Tuning a nanobody against a Brucella RapZ C-terminal domain-containing protein

The starting design is a 123-residue nanobody that rests its CDR2 and CDR3 loops on a mostly helical face of its target, a RapZ C-terminal domain-containing protein from Brucella. Every structure and binding outcome here comes from computation rather than experiment.

Target sequence: MGLVMYKIMSFGFKYSRPRDIAVIDVRDMRNPHNNMRLRPLTGKDKAVQEFVRKDAQYEQIFDSAAHKLNETGSLAFGCLGGRHRSVAMAELLAAYLRSRGQEVLVIHRELGRFNSPIS

Starting nanobody: QVQLVETGGGLVQAGGSLRLSCAASGSPISKYTMGWFRQAPGKEREFVATISYVFDIEYYADSVKGRFTISRDNGKNMVYLQMHSLKPEDTAIYYCAARRGGFSRRPSDYDYWGQGTQVTVSS

Residues are numbered sequentially along each chain, not by an antibody scheme. In CDR2, the binder's Tyr53, Val54, Phe55 and Ile57 form a largely nonpolar patch, and its Asp56 makes a salt bridge with target Arg100. Ser52, Tyr59 and the backbone of Phe103 in the binder hydrogen-bond to target Asp63, while binder Arg105 pairs with target Glu59. This design is the first running best, and each mutant alters the running best and is compared with it.

Gly102Val adds a side chain in CDR3, where glycine only grazes target Asp63 and His67. It is predicted to be neutral and is not kept. The valine rests against His67, apparently to little effect.

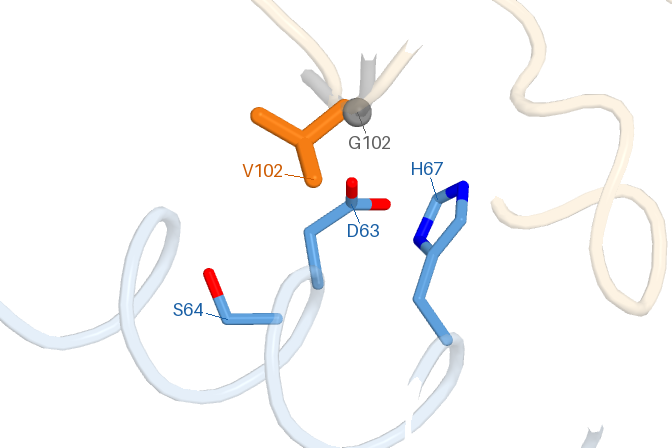
Gly102Val near target Asp63, Ser64 and His67, with the old residue in gray, the new one in orange and target residues in blue. These views use one predicted model apiece and draw its polar contacts as dashes; a bond that most other predictions lack is treated as absent in the text.

Phe55Tyr adds a hydroxyl to a ring that nestles among target Tyr6, Ala66, Asn70, Leu97 and Gln102. The mutant is a far poorer predicted binder. It cannot be placed reliably on the target, perhaps because a polar tip is costly to bury in this partly nonpolar pocket.

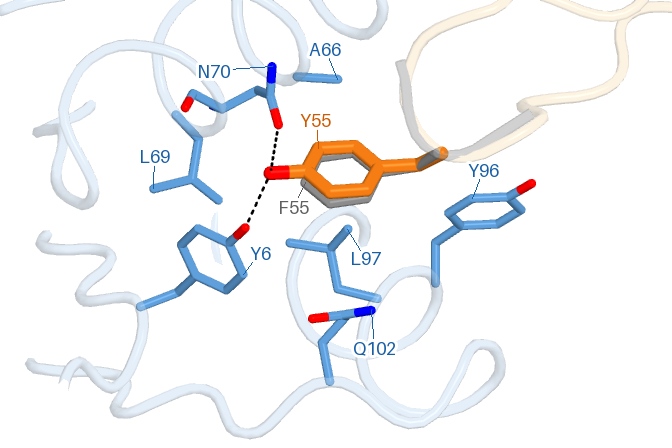
Phe55Tyr among target residues including Tyr6, Ala66, Asn70 and Leu97.

Gly102Arg/Phe103Asn changes the glycine near target Asp63 and His67, along with a ring that lies against target Glu59, Gln60 and Asp63. The pair is predicted to weaken binding greatly, and no dependable pose emerges. Lost aromatic packing or crowding by arginine could be responsible.

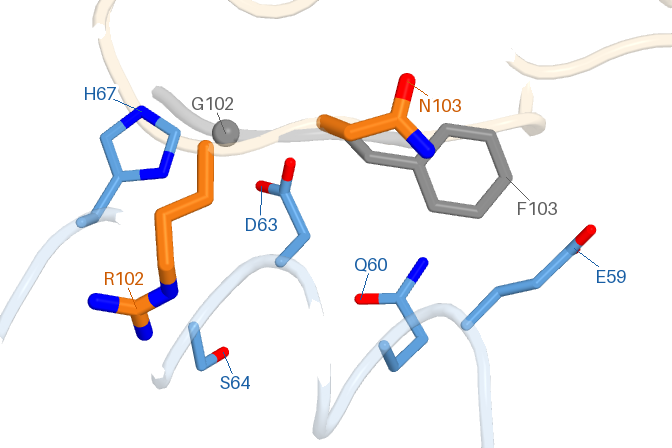
Gly102Arg/Phe103Asn laid onto the earlier design's pose, beside target Glu59, Gln60, Asp63 and His67.

Phe55Leu/Arg105Phe replaces both the ring beside target Tyr6 and Leu97 and the arginine paired with target Glu59. This mutant is predicted to bind far more weakly. Its placement is uncertain, but leucine would fill less of the pocket and phenylalanine cannot form a salt bridge, so either may contribute.

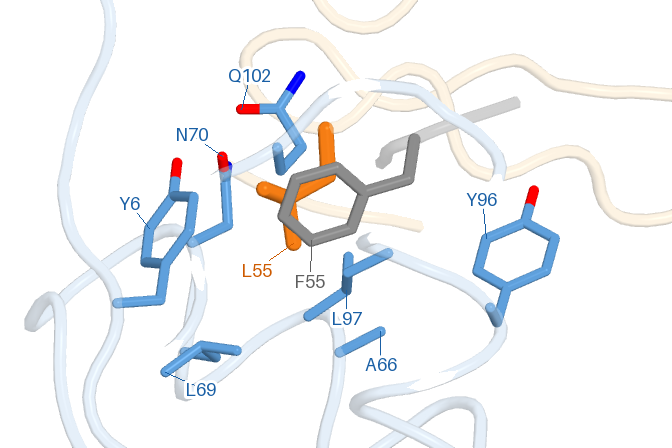
Phe55Leu with target residues including Tyr6, Ala66, Leu69 and Leu97.

Phe55Trp enlarges the ring that meets target Tyr6, Ala66, Asn70, Leu97 and Gln102. The result is a better predicted binder and becomes the running best. Tryptophan keeps those neighbors, extends its packing to target Leu69, Tyr96 and Arg100, and adds a backbone hydrogen bond to Arg100. A fuller pocket seems to outweigh the loss of binder Ser52's hydrogen bond to target Asp63.

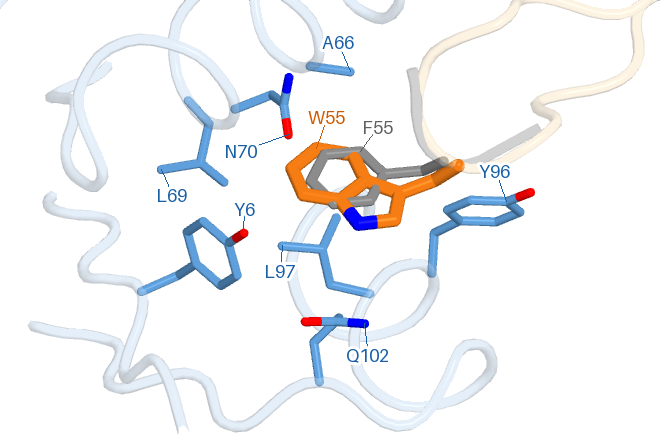
Phe55Trp with target residues including Tyr6, Leu69, Tyr96 and Leu97.

Val54Thr/Trp55Phe puts a hydroxyl where valine touches target Ala66, His67 and Asn70, and returns the pocket residue to phenylalanine. The combination is predicted to be deleterious, so Trp55 stays. Threonine keeps valine's contacts, and binder Ser52 and Tyr53 gain hydrogen bonds, but the smaller ring gives up packing with target Leu69, Tyr96, Arg100 and Gln102. That loss probably matters, although threonine's share is unknown.

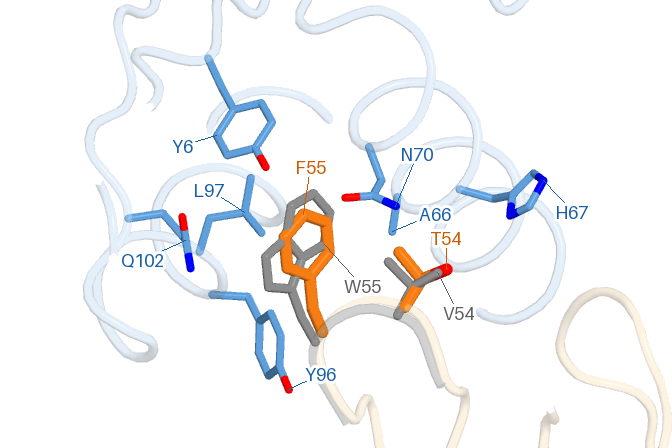
Val54Thr/Trp55Phe beside target residues including Tyr6, Ala66, His67 and Asn70.

Phe103Tyr adds a hydroxyl to the ring lying along target Glu59, Gln60 and Asp63. Predicted binding is about the same, and phenylalanine is retained. Tyrosine preserves the packing and hydrogen-bonds to Glu59, a gain that may only replace bonds both groups would make with water.

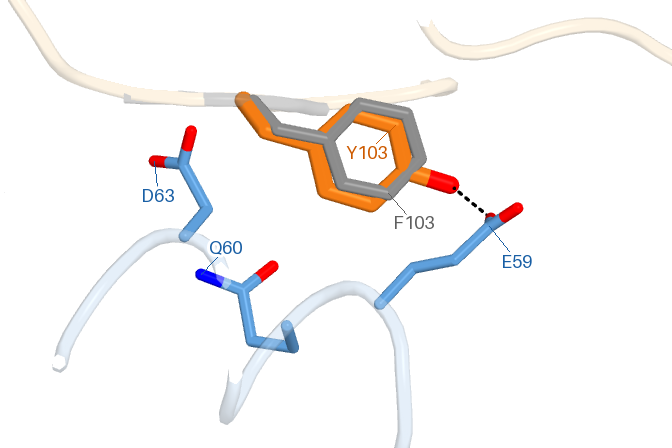
Phe103Tyr beside target Glu59, Gln60 and Asp63.

Arg105Leu swaps the partner of target Glu59 for a shorter, uncharged side chain. The mutant is predicted to bind more weakly. Leucine finds no lasting contact, and new interactions elsewhere, including a salt bridge from binder Lys65 to Glu59, apparently do not make up for the arginine.

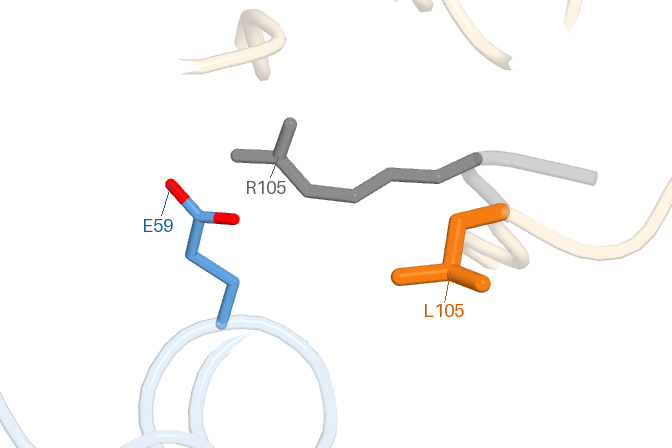
Arg105Leu with target Glu59.

Tyr53Phe/Val54Ile removes the hydroxyl from a ring touching target His67 and enlarges the valine against target Ala66, His67 and Asn70. Together they are predicted to be strongly deleterious. Both new residues keep the same neighbors, so the contacts do not explain the drop.

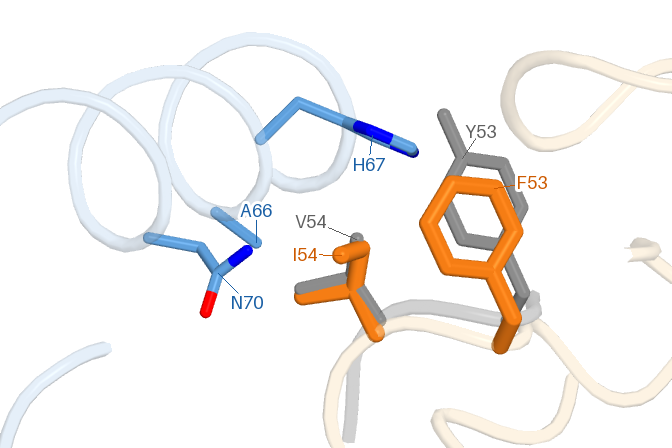
Tyr53Phe/Val54Ile beside target Ala66, His67 and Asn70.

Tyr59Arg introduces a positive charge where the binder's tyrosine leans on target Glu59 and Asp63 and hydrogen-bonds to the latter. The substitution is predicted to be neutral and is set aside. Arginine forms salt bridges with both acids, but these may be offset by the missing ring and by binder Phe103 losing its backbone hydrogen bond to Asp63.

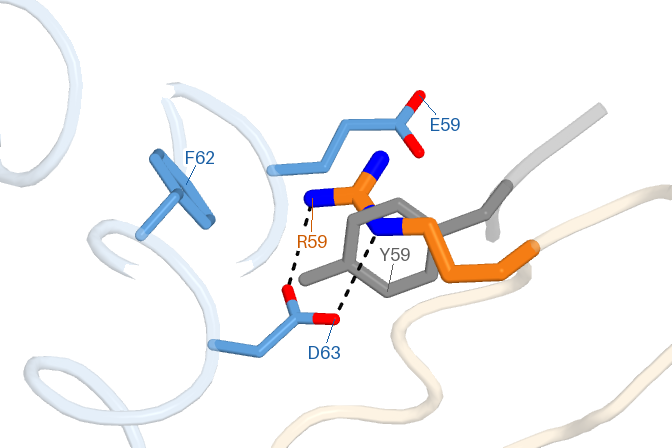
Tyr59Arg with target Glu59, Phe62 and Asp63.

Ser52Tyr/Tyr59His changes that same tyrosine and a serine that now only brushes target Asp63 and His67. Predicted binding hardly moves, leaving the running best in place. Tyr52 touches both of those residues and hydrogen-bonds to His67, while His59 meets target Glu59 and Phe62 and keeps the bond to Asp63. However, binder Tyr53 and Val54 lose His67, and Trp55 loses target Gln102, suggesting that contact is merely redistributed.

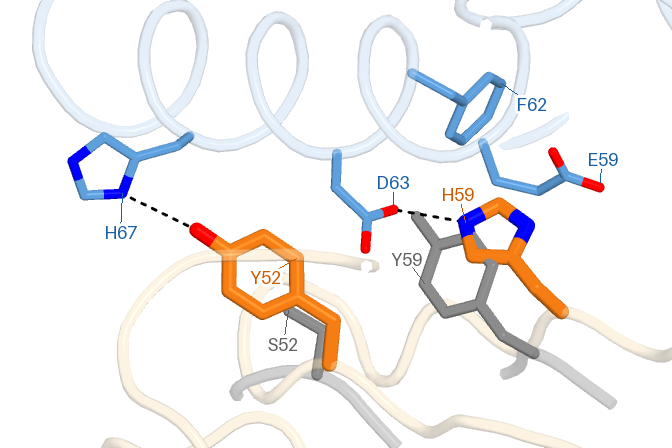
Ser52Tyr/Tyr59His with target Glu59, Phe62, Asp63 and His67.

Tyr59Trp offers a broader ring in place of the tyrosine on target Glu59 and Asp63. It is predicted to strengthen binding and joins Trp55 in the running best. Tryptophan retains the packing and the hydrogen bond to Asp63 while reaching target Tyr58 and Phe62. The indole likely suits this spot because it offers both a donor for the acid and a wide surface for the aromatic neighbors.

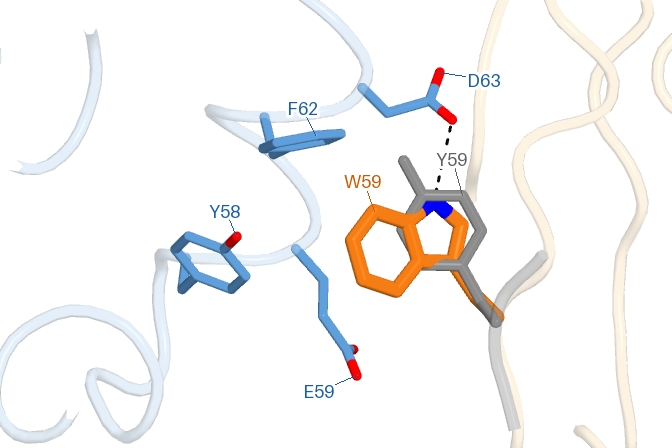
Tyr59Trp with target Tyr58, Glu59, Phe62 and Asp63.

Tyr53His makes the ring against target His67 smaller and more polar. This yields a poorer predicted binder. The new histidine still touches His67, and the contacts offer no clear cause.

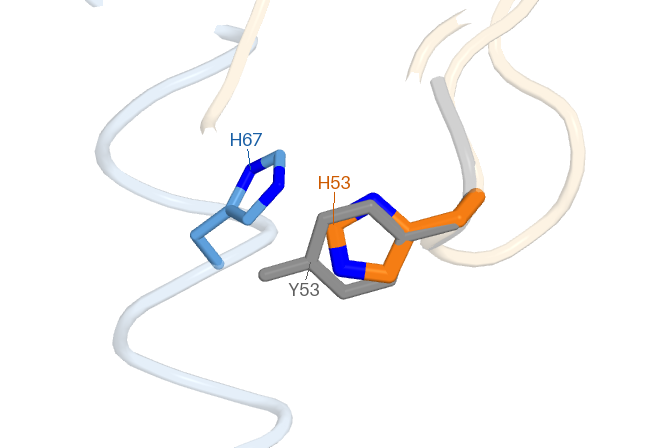
Tyr53His beside target His67.

Ile57Phe places a ring where isoleucine tucks against target Phe62 and Tyr96. Binding is predicted to be much weaker, and the model settles on no trustworthy pose. The space by these two aromatic residues may be too tight for a longer, rigid side chain.

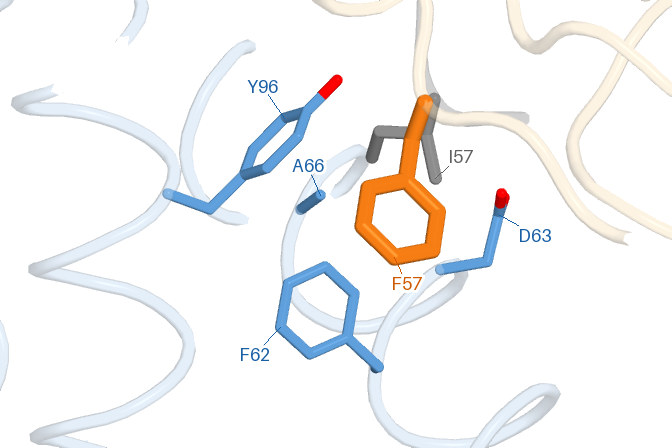
Ile57Phe among target Phe62, Asp63, Ala66 and Tyr96.

Gly102Met puts a long, flexible side chain at the glycine skirting target Asp63 and His67. It is predicted to make no real difference, so glycine remains. Methionine spreads over target Gln60, Asp63, Ser64 and His67, but covering this polar surface with a nonpolar group probably earns little, as with valine.

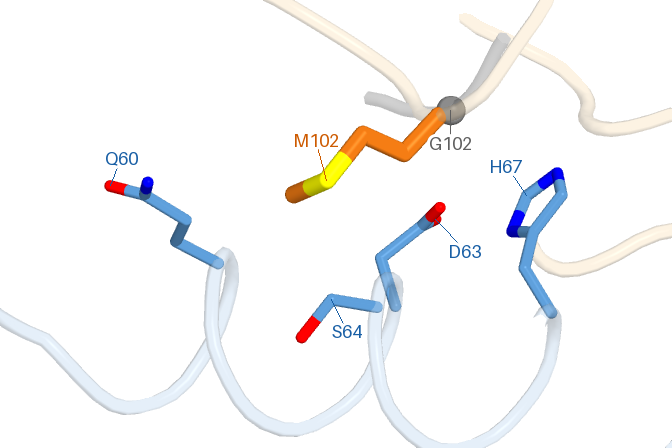
Gly102Met with target Gln60, Asp63, Ser64 and His67.

Val54Tyr/Phe103Thr enlarges the residue on target Ala66, His67 and Asn70, and shrinks the one that now lies against target Glu59 and Asp63, with backbone hydrogen bonds to Gln60 and Asp63. The mutant is predicted to bind more tightly and becomes the running best. Tyr54 keeps valine's neighbors and adds packing and a hydrogen bond to Asp63. Thr103 bonds to Asp63 through both side chain and backbone, and binder Tyr53 trades packing against His67 for a hydrogen bond. Better pairing of Asp63 is a plausible reason, though neither substitution can be credited alone.

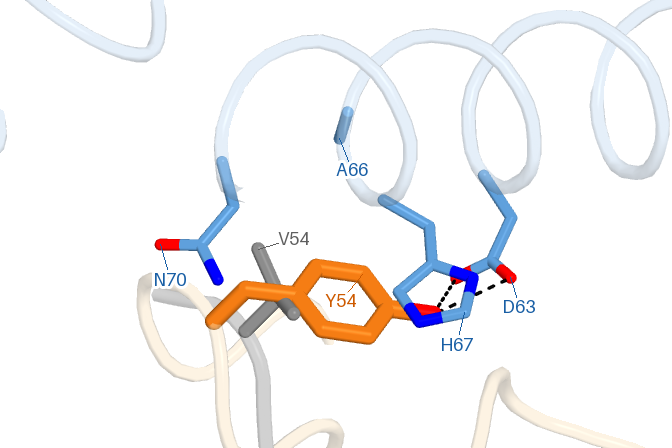
Val54Tyr with target Asp63, Ala66, His67 and Asn70.

Arg105Trp exchanges the arginine paired with target Glu59 for a bulky aromatic residue. It is predicted to weaken binding sharply and is dropped. Tryptophan holds no stable contact, the nanobody shifts, and binder Thr103 loses its backbone hydrogen bond to target Asp63. As with leucine, the missing charge is a likely cause, perhaps compounded here by bulk.

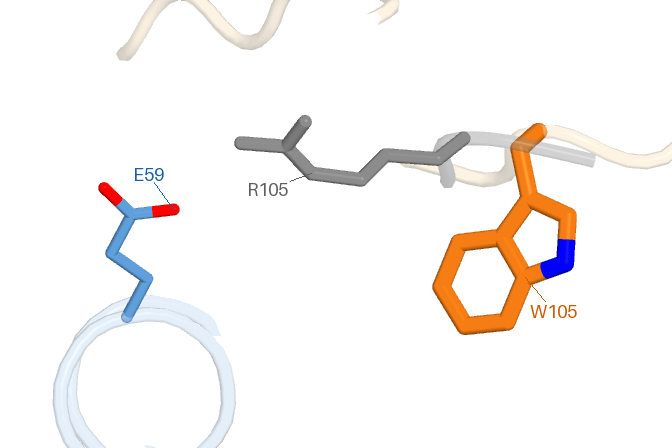
Arg105Trp with target Glu59.

The best design overall is Val54Tyr/Phe55Trp/Tyr59Trp/Phe103Thr, a far better predicted binder than the start, with a confidently modelled interface.

Final nanobody: QVQLVETGGGLVQAGGSLRLSCAASGSPISKYTMGWFRQAPGKEREFVATISYYWDIEWYADSVKGRFTISRDNGKNMVYLQMHSLKPEDTAIYYCAARRGGTSRRPSDYDYWGQGTQVTVSS

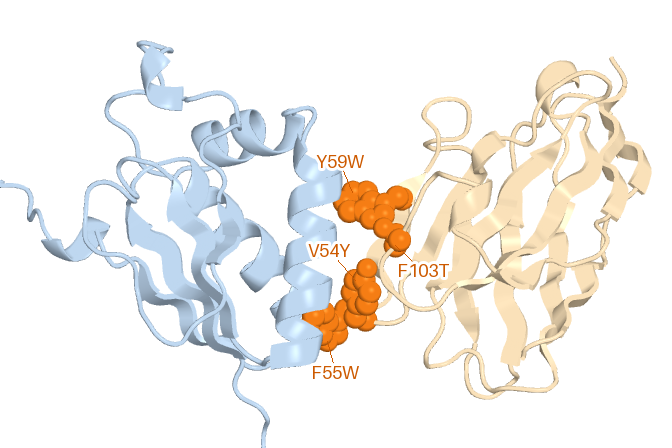
The whole final complex, with the target in pale blue, the binder in pale orange and the side chains that differ from the start as orange spheres.

Against this target, the predictions favor an interface carried by CDR2, with tryptophan at binder positions 55 and 59. The first fills the pocket around target Tyr6, Ala66, Leu69 and Leu97, and the second covers target Glu59, Phe62 and Asp63. They also favor hydroxyl donors around Asp63, supplied jointly by binder Tyr54 and Thr103. Other preferred binder residues are Tyr53 at target His67, the compact Ile57 against target Phe62 and Tyr96, and the positively charged Arg105 opposite target Glu59. Binder Asp56 keeps its salt bridge with target Arg100 but is never varied.

The predictions argue against tyrosine at binder position 55, phenylalanine at 57, histidine at 53, the Tyr53Phe/Val54Ile pair and hydrophobic replacements at 105. Nonpolar side chains at 102 bring no predicted gain, so added bulk appears best spent where the target has nonpolar surface and room to receive it.